Variants of a minibinder against a DUF2795 protein

The target was a DUF2795 domain-containing protein from Salinigranum, and the sequence used may be one domain of it. Every structure and outcome described here was computed rather than measured.

Target sequence: MNDPSGGGGVEERCERLEYPVMRADAAAAFSDVTVDANGDETNLGVVVSESERDSFANPEELYAELEAAVGEPL

Starting design: SLRKQIKKLIKKVRKLAKKLGMKEIQKAIARAEKELNSDPNSTRKELLHIQTKLQSYEIVLENNERAAKAAQ

The starting design was a helical minibinder of 72 residues, and the prediction could not place it on the target with confidence. Each variant was made from the best design so far, called the parent, and compared with it.

The first variant, E24N in the binder's second helix, ranked worse than the parent. It exchanged a negative side chain for a shorter, neutral amide. Neither design had a reliable placement, so no contact could explain the decline.

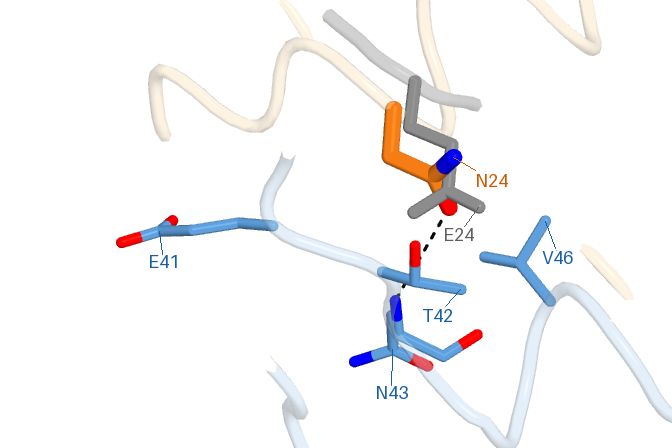
Binder replacement E24N beside target E41, T42, N43 and V46, with the old side chain gray, the new one orange and target residues blue. Each close-up shows one of several predicted models, with close polar atoms joined by dashes; only those that persist from model to model count as bonds in the text.

H49E and N63F were made together in the third helix, and their predicted effect was negative. One added an acid and the other an aromatic ring. The binding position stayed uncertain, and the effects of the two could not be separated.

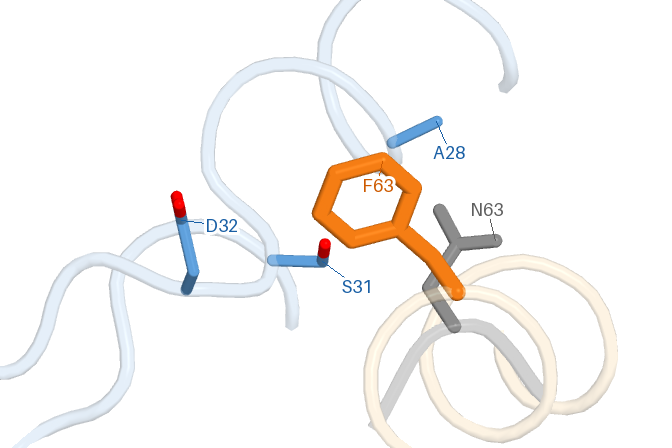
Binder replacement N63F with target A28, S31 and D32.

E24K reversed the charge at binder position 24 and was predicted to be harmful. Like asparagine, lysine left the binder without a settled position, so there were no dependable contacts to interpret.

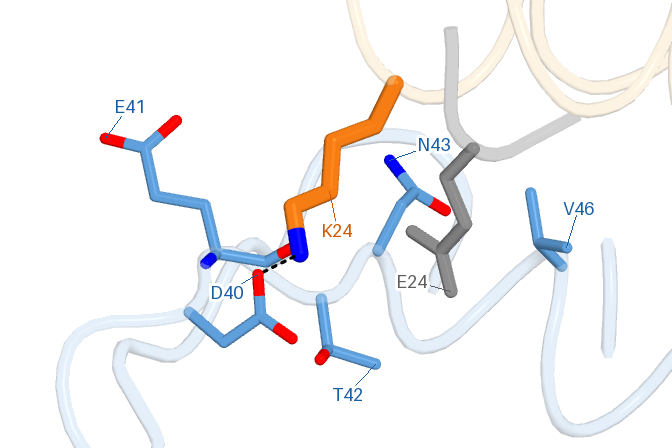
Binder replacement E24K with target D40, E41, T42, N43 and V46.

With Q55E, in the third helix, the ranking was essentially unchanged. An amide became an acid of similar size, and the complex remained poorly defined. The starting design stayed the parent.

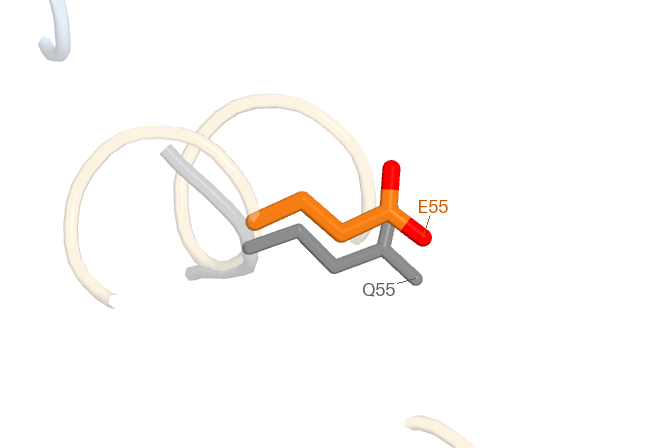
Binder replacement Q55E, with no target residue near enough to be drawn.

At the neighbouring position, S56D was predicted to diminish binding. It put a carboxylate in place of a small hydroxyl, but the placement was again too uncertain to supply a structural reason.

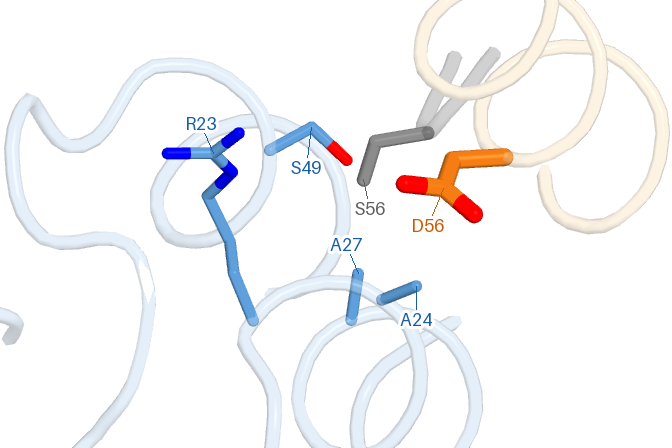
Binder replacement S56D with target R23, A24, A27 and S49.

Y57L, also in the third helix, ranked far better and became the parent. The binder now had a defined position, with its L57 resting against V46 and S49 on a target helix. Leucine offers a compact nonpolar surface that suits valine. The larger tyrosine, with its rigid ring and polar tip, may have kept the helices from fitting together, although its own contacts were unknown.

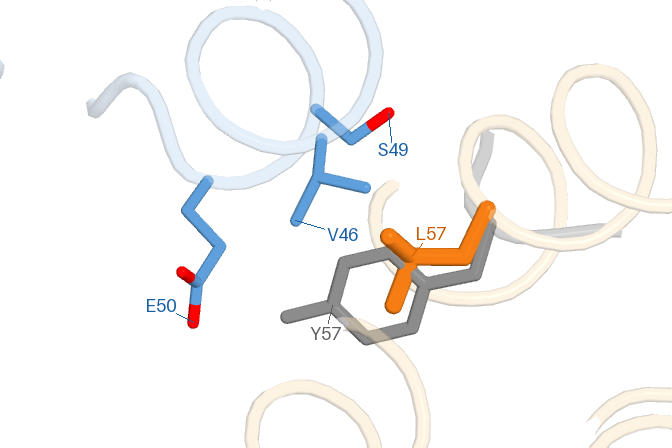
Binder replacement Y57L with target V46, S49 and E50.

The next variant combined E24H in the second helix with T52D in the third, and was predicted to boost binding. Binder H24 did what the glutamate had done, lying against target T42, N43 and V46 and hydrogen bonding to the backbone of N43. At binder position 52, a hydrogen bond to target R23 became a salt bridge, though the new aspartate also sat near the negative charge of target D54. The salt bridge may have helped, as may the removal of an acid facing an acidic target, but neither replacement was tested alone. Both were carried forward.

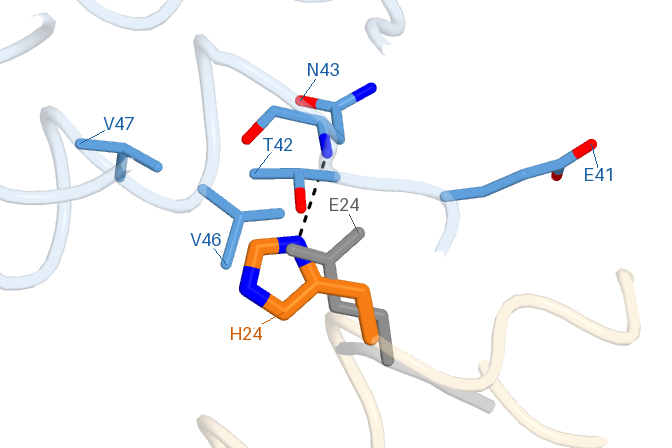
Binder replacement E24H with target E41, T42, N43, V46 and V47.

Pairing H49N with S56F had a strongly negative predicted effect. Binder H49 had leaned on target E52 and hydrogen bonded to it, whereas N49 bonded to target R23. Binder S56 had fitted against target A24 and S49, with a hydrogen bond to the latter, while F56 spread over target A27, S31, G45, V46 and S49. The whole binder shifted. Its K53 met target S49, its H24 left target V46 and the N43 backbone for E41, and its I25 also lost V46. The ring may have been too large for the serine's space, though H49N could have contributed.

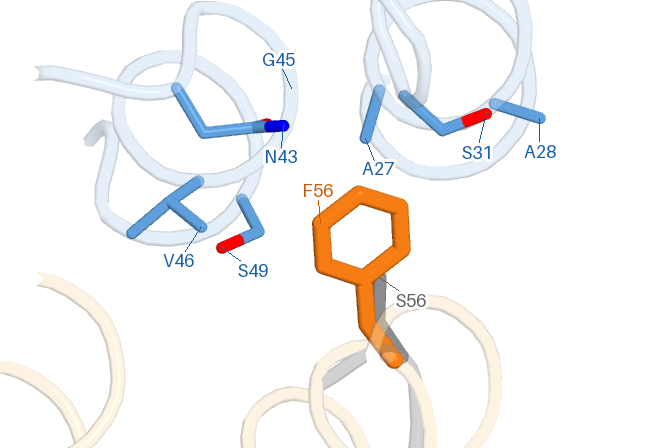
Binder replacement S56F with target A27, S31, G45, V46 and S49, the old binder overlaid on the new pose.

R31E, in the second helix, ranked far worse than the parent. Binder R31 had formed a salt bridge with target E50, and the glutamate put a negative charge beside that same acid. Turning attraction into repulsion probably accounted for the large drop.

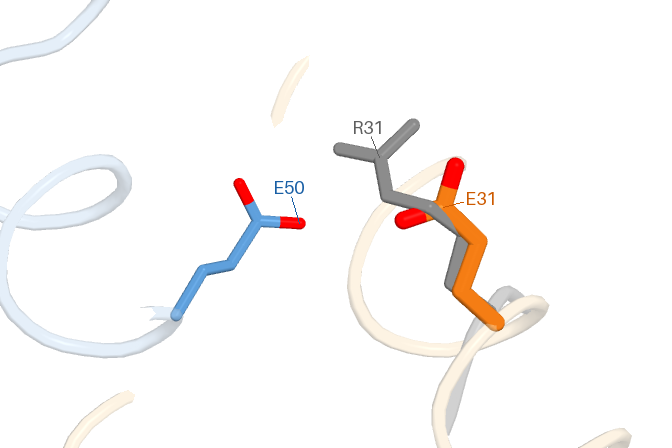
Binder replacement R31E with target E50.

Together, H49F and S56D were predicted to be harmful. Binder F49 still touched target E52 but could not keep the histidine's hydrogen bond. Binder D56 stayed against target A24 and S49, lost the serine's hydrogen bond and formed a salt bridge with target R23. Meanwhile binder D52 lost its own bridge to R23, along with its closeness to target D54. The new acid thus seemed only to take over an existing partner, while hydrogen bonds were given up.

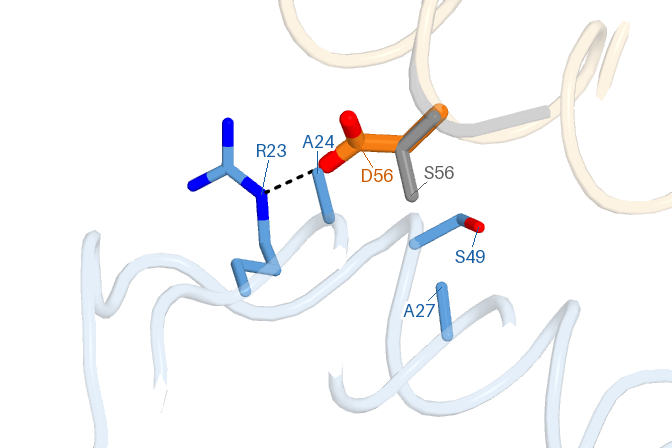
Binder replacement S56D with target R23, A24, A27 and S49.

H49Y alone was predicted to be harmless, ranking about level with the parent, which was kept. The tyrosine gave up the hydrogen bond to target E52 and only grazed target R23, E50, S51 and E52. Binder D52 was also no longer close to target D54. Either the histidine's bond was worth little, or reduced repulsion made up for its loss.

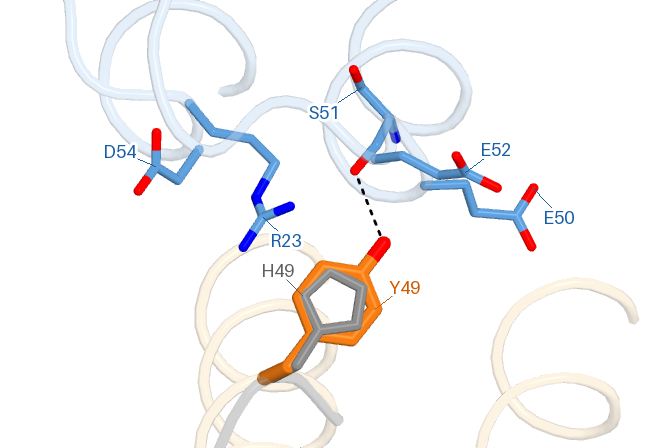
Binder replacement H49Y with target R23, E50, S51, E52 and D54.

A variant carrying M22N in a loop and N63Y in the third helix ranked far worse. Binder M22 had just brushed target N43, and N22 made no lasting contact. Binder N63 had sat against target S31 and hydrogen bonded to it, whereas Y63 lay on target A28. In the second helix, binder H24 traded its bond to the target N43 backbone for contact with target E41, and both H24 and I25 lost target V46. Both ends of the interface appeared disturbed, and neither replacement could be singled out.

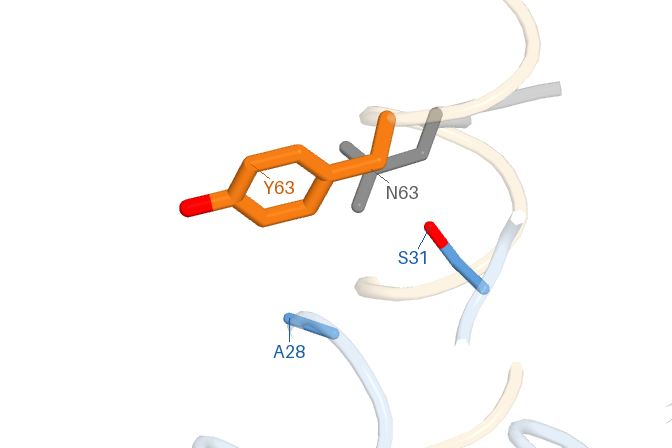
Binder replacement N63Y with target A28 and S31.

The predicted effect of R31G was negative. The salt bridge to target E50 disappeared, and glycine offered no stable contact in its place. Glycine also tends to destabilize helices, which may have added to the cost.

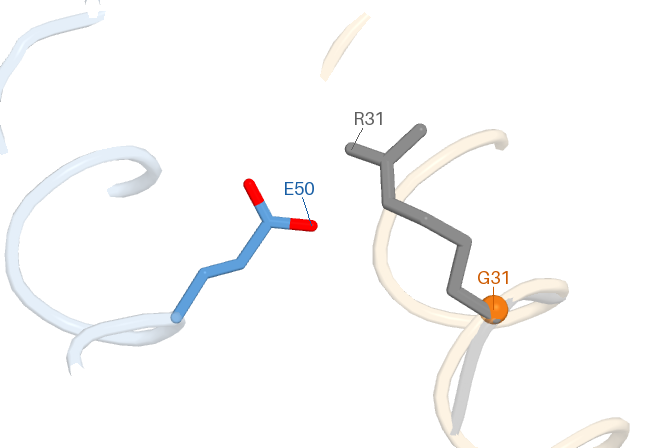
Binder replacement R31G with target E50.

R31L was predicted to diminish binding. Leucine suits a helix, yet it only skimmed target E50 where arginine had paired with it, which pointed to the lost salt bridge as the shared cost. The order at this binder position fitted a charge effect: positive ranked best, neutral worse and negative far worse.

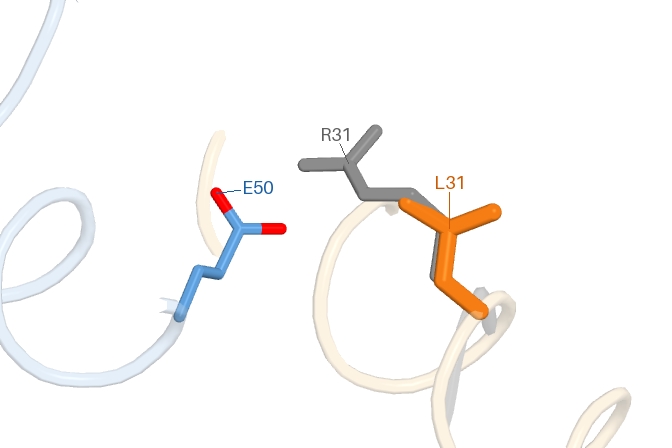
Binder replacement R31L with target E50.

I25A, in the second helix, was predicted to be helpful and was carried forward. Binder I25 had pressed against target V46, which the alanine scarcely reached. The third helix's contacts adjusted too: binder S56 gained contact with target R23 and lost its hydrogen bond to target S49, and binder L57 also lost contact with S49. These changes did not clearly explain the gain. A smaller side chain may have let the helices settle more comfortably around V46.

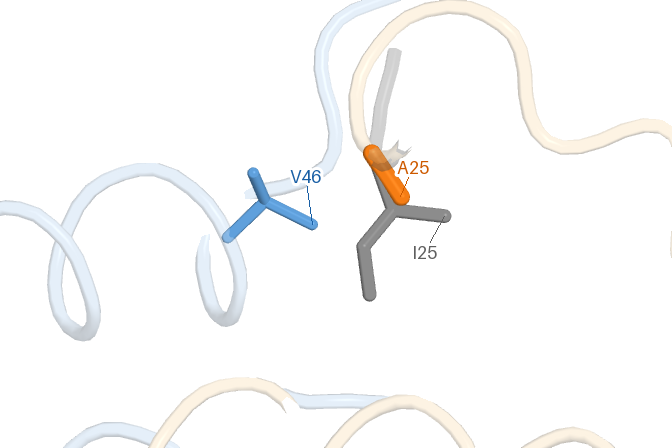
Binder replacement I25A with target V46.

S56M and I59L, made together in the third helix, ranked worse than the new parent. Each kept its partners, target R23, A24 and S49 for position 56 and target A28 for position 59. Elsewhere, binder L57 regained target S49 and binder D52 was no longer near target D54, but binder H49 lost both its hydrogen bond and its packing with target E52. The longer methionine may have nudged the helix, although its effect was not isolated.

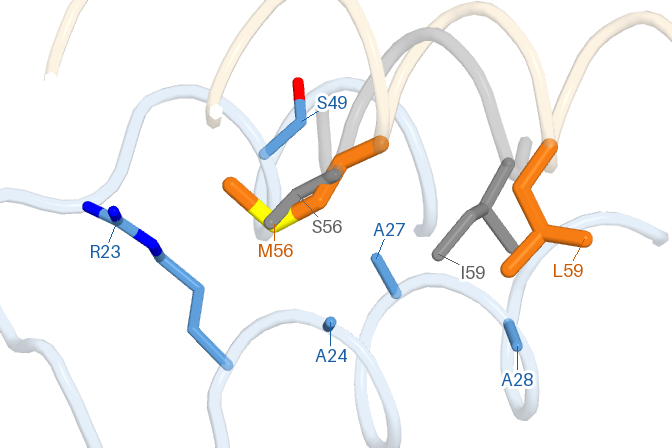
Binder replacements S56M and I59L with target R23, A24, A27, A28 and S49.

For K53R, in the third helix, the predicted effect was neutral, and the parent was retained. Arginine lay against target R23 and E50 as lysine had, but lacked the salt bridge to target E52. Keeping a long, positive side chain near this acidic patch may have mattered more than that particular pairing.

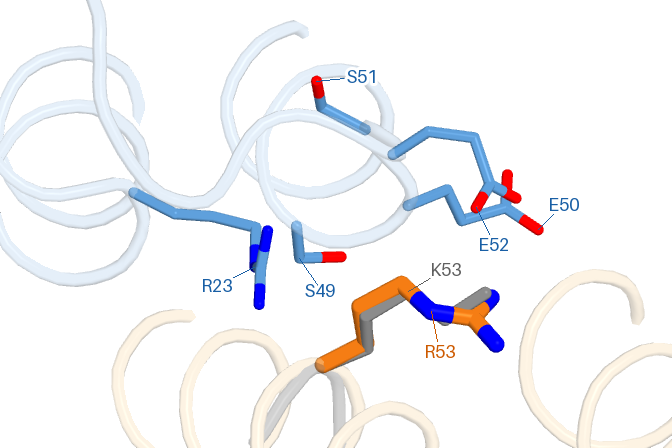
Binder replacement K53R with target R23, S49, E50, S51 and E52.

A25L ranked worse than the parent. Leucine restored close contact with target V46, and binder S56 and L57 regained their hydrogen bond and contact, respectively, with target S49. However, binder H49 no longer rested on target E52, and binder K53 lost its contact with target R23 and its salt bridge to E52. Both leucine and isoleucine ranked below alanine here, suggesting that bulk beside V46 compromised the fit elsewhere.

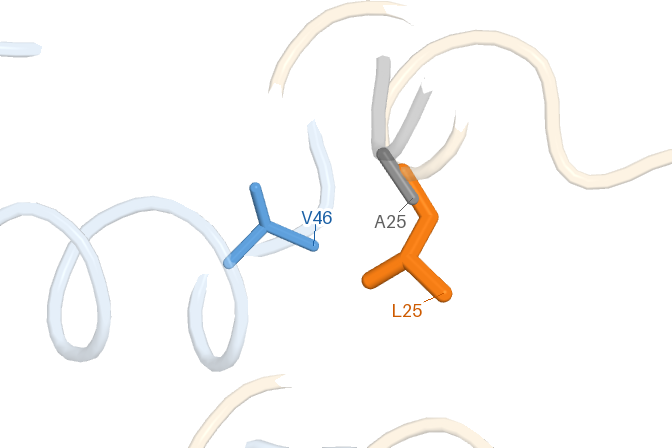
Binder replacement A25L with target V46.

The best design overall carried E24H, I25A, T52D and Y57L. It ranked far better than the starting design, and its interface was predicted with confidence.

Final design: SLRKQIKKLIKKVRKLAKKLGMKHAQKAIARAEKELNSDPNSTRKELLHIQDKLQSLEIVLENNERAAKAAQ

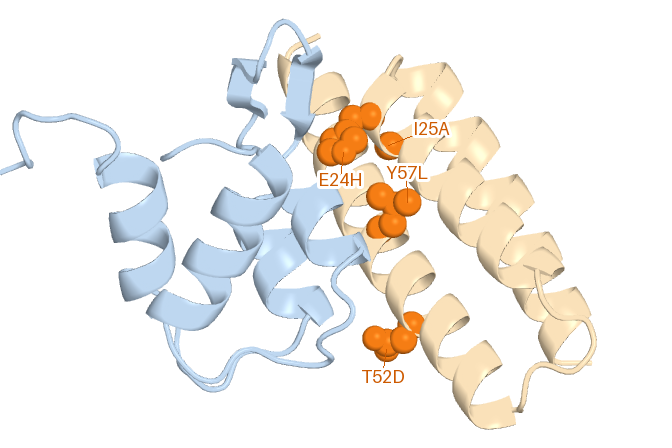
The whole final complex, with the target pale blue, the binder pale orange and the side chains that differ from the start as orange spheres.

The predictions favored a binder whose second and third helices met the target helix around V46 with side chains of modest size. Leucine in place of tyrosine at binder position 57 gave the largest gain, and alanine was preferred at 25. Around them, binder A28 lay against target E50, binder I59 against target A28, and binder V60 against target A27, S31 and G45. Hydrogen bonds lined the edges, from binder H24 to the target N43 backbone and from binder N63 and N64 to target S31.

They also favored matched charges, most clearly arginine at binder position 31 facing target E50. An aspartate at binder position 52 paired with target R23, though its benefit was seen only together with H24. Near target E52 there was more freedom, with lysine or arginine accepted at binder position 53 and histidine or tyrosine at 49.

The predictions argued against an acid or a neutral residue at binder position 31, and against larger aliphatic side chains at 25. Every variant that replaced binder S56 or put an aromatic ring at 63 also ranked worse, mostly alongside a second replacement, so a small serine at 56 and a hydrogen-bonding asparagine at 63 remained the best-supported choices.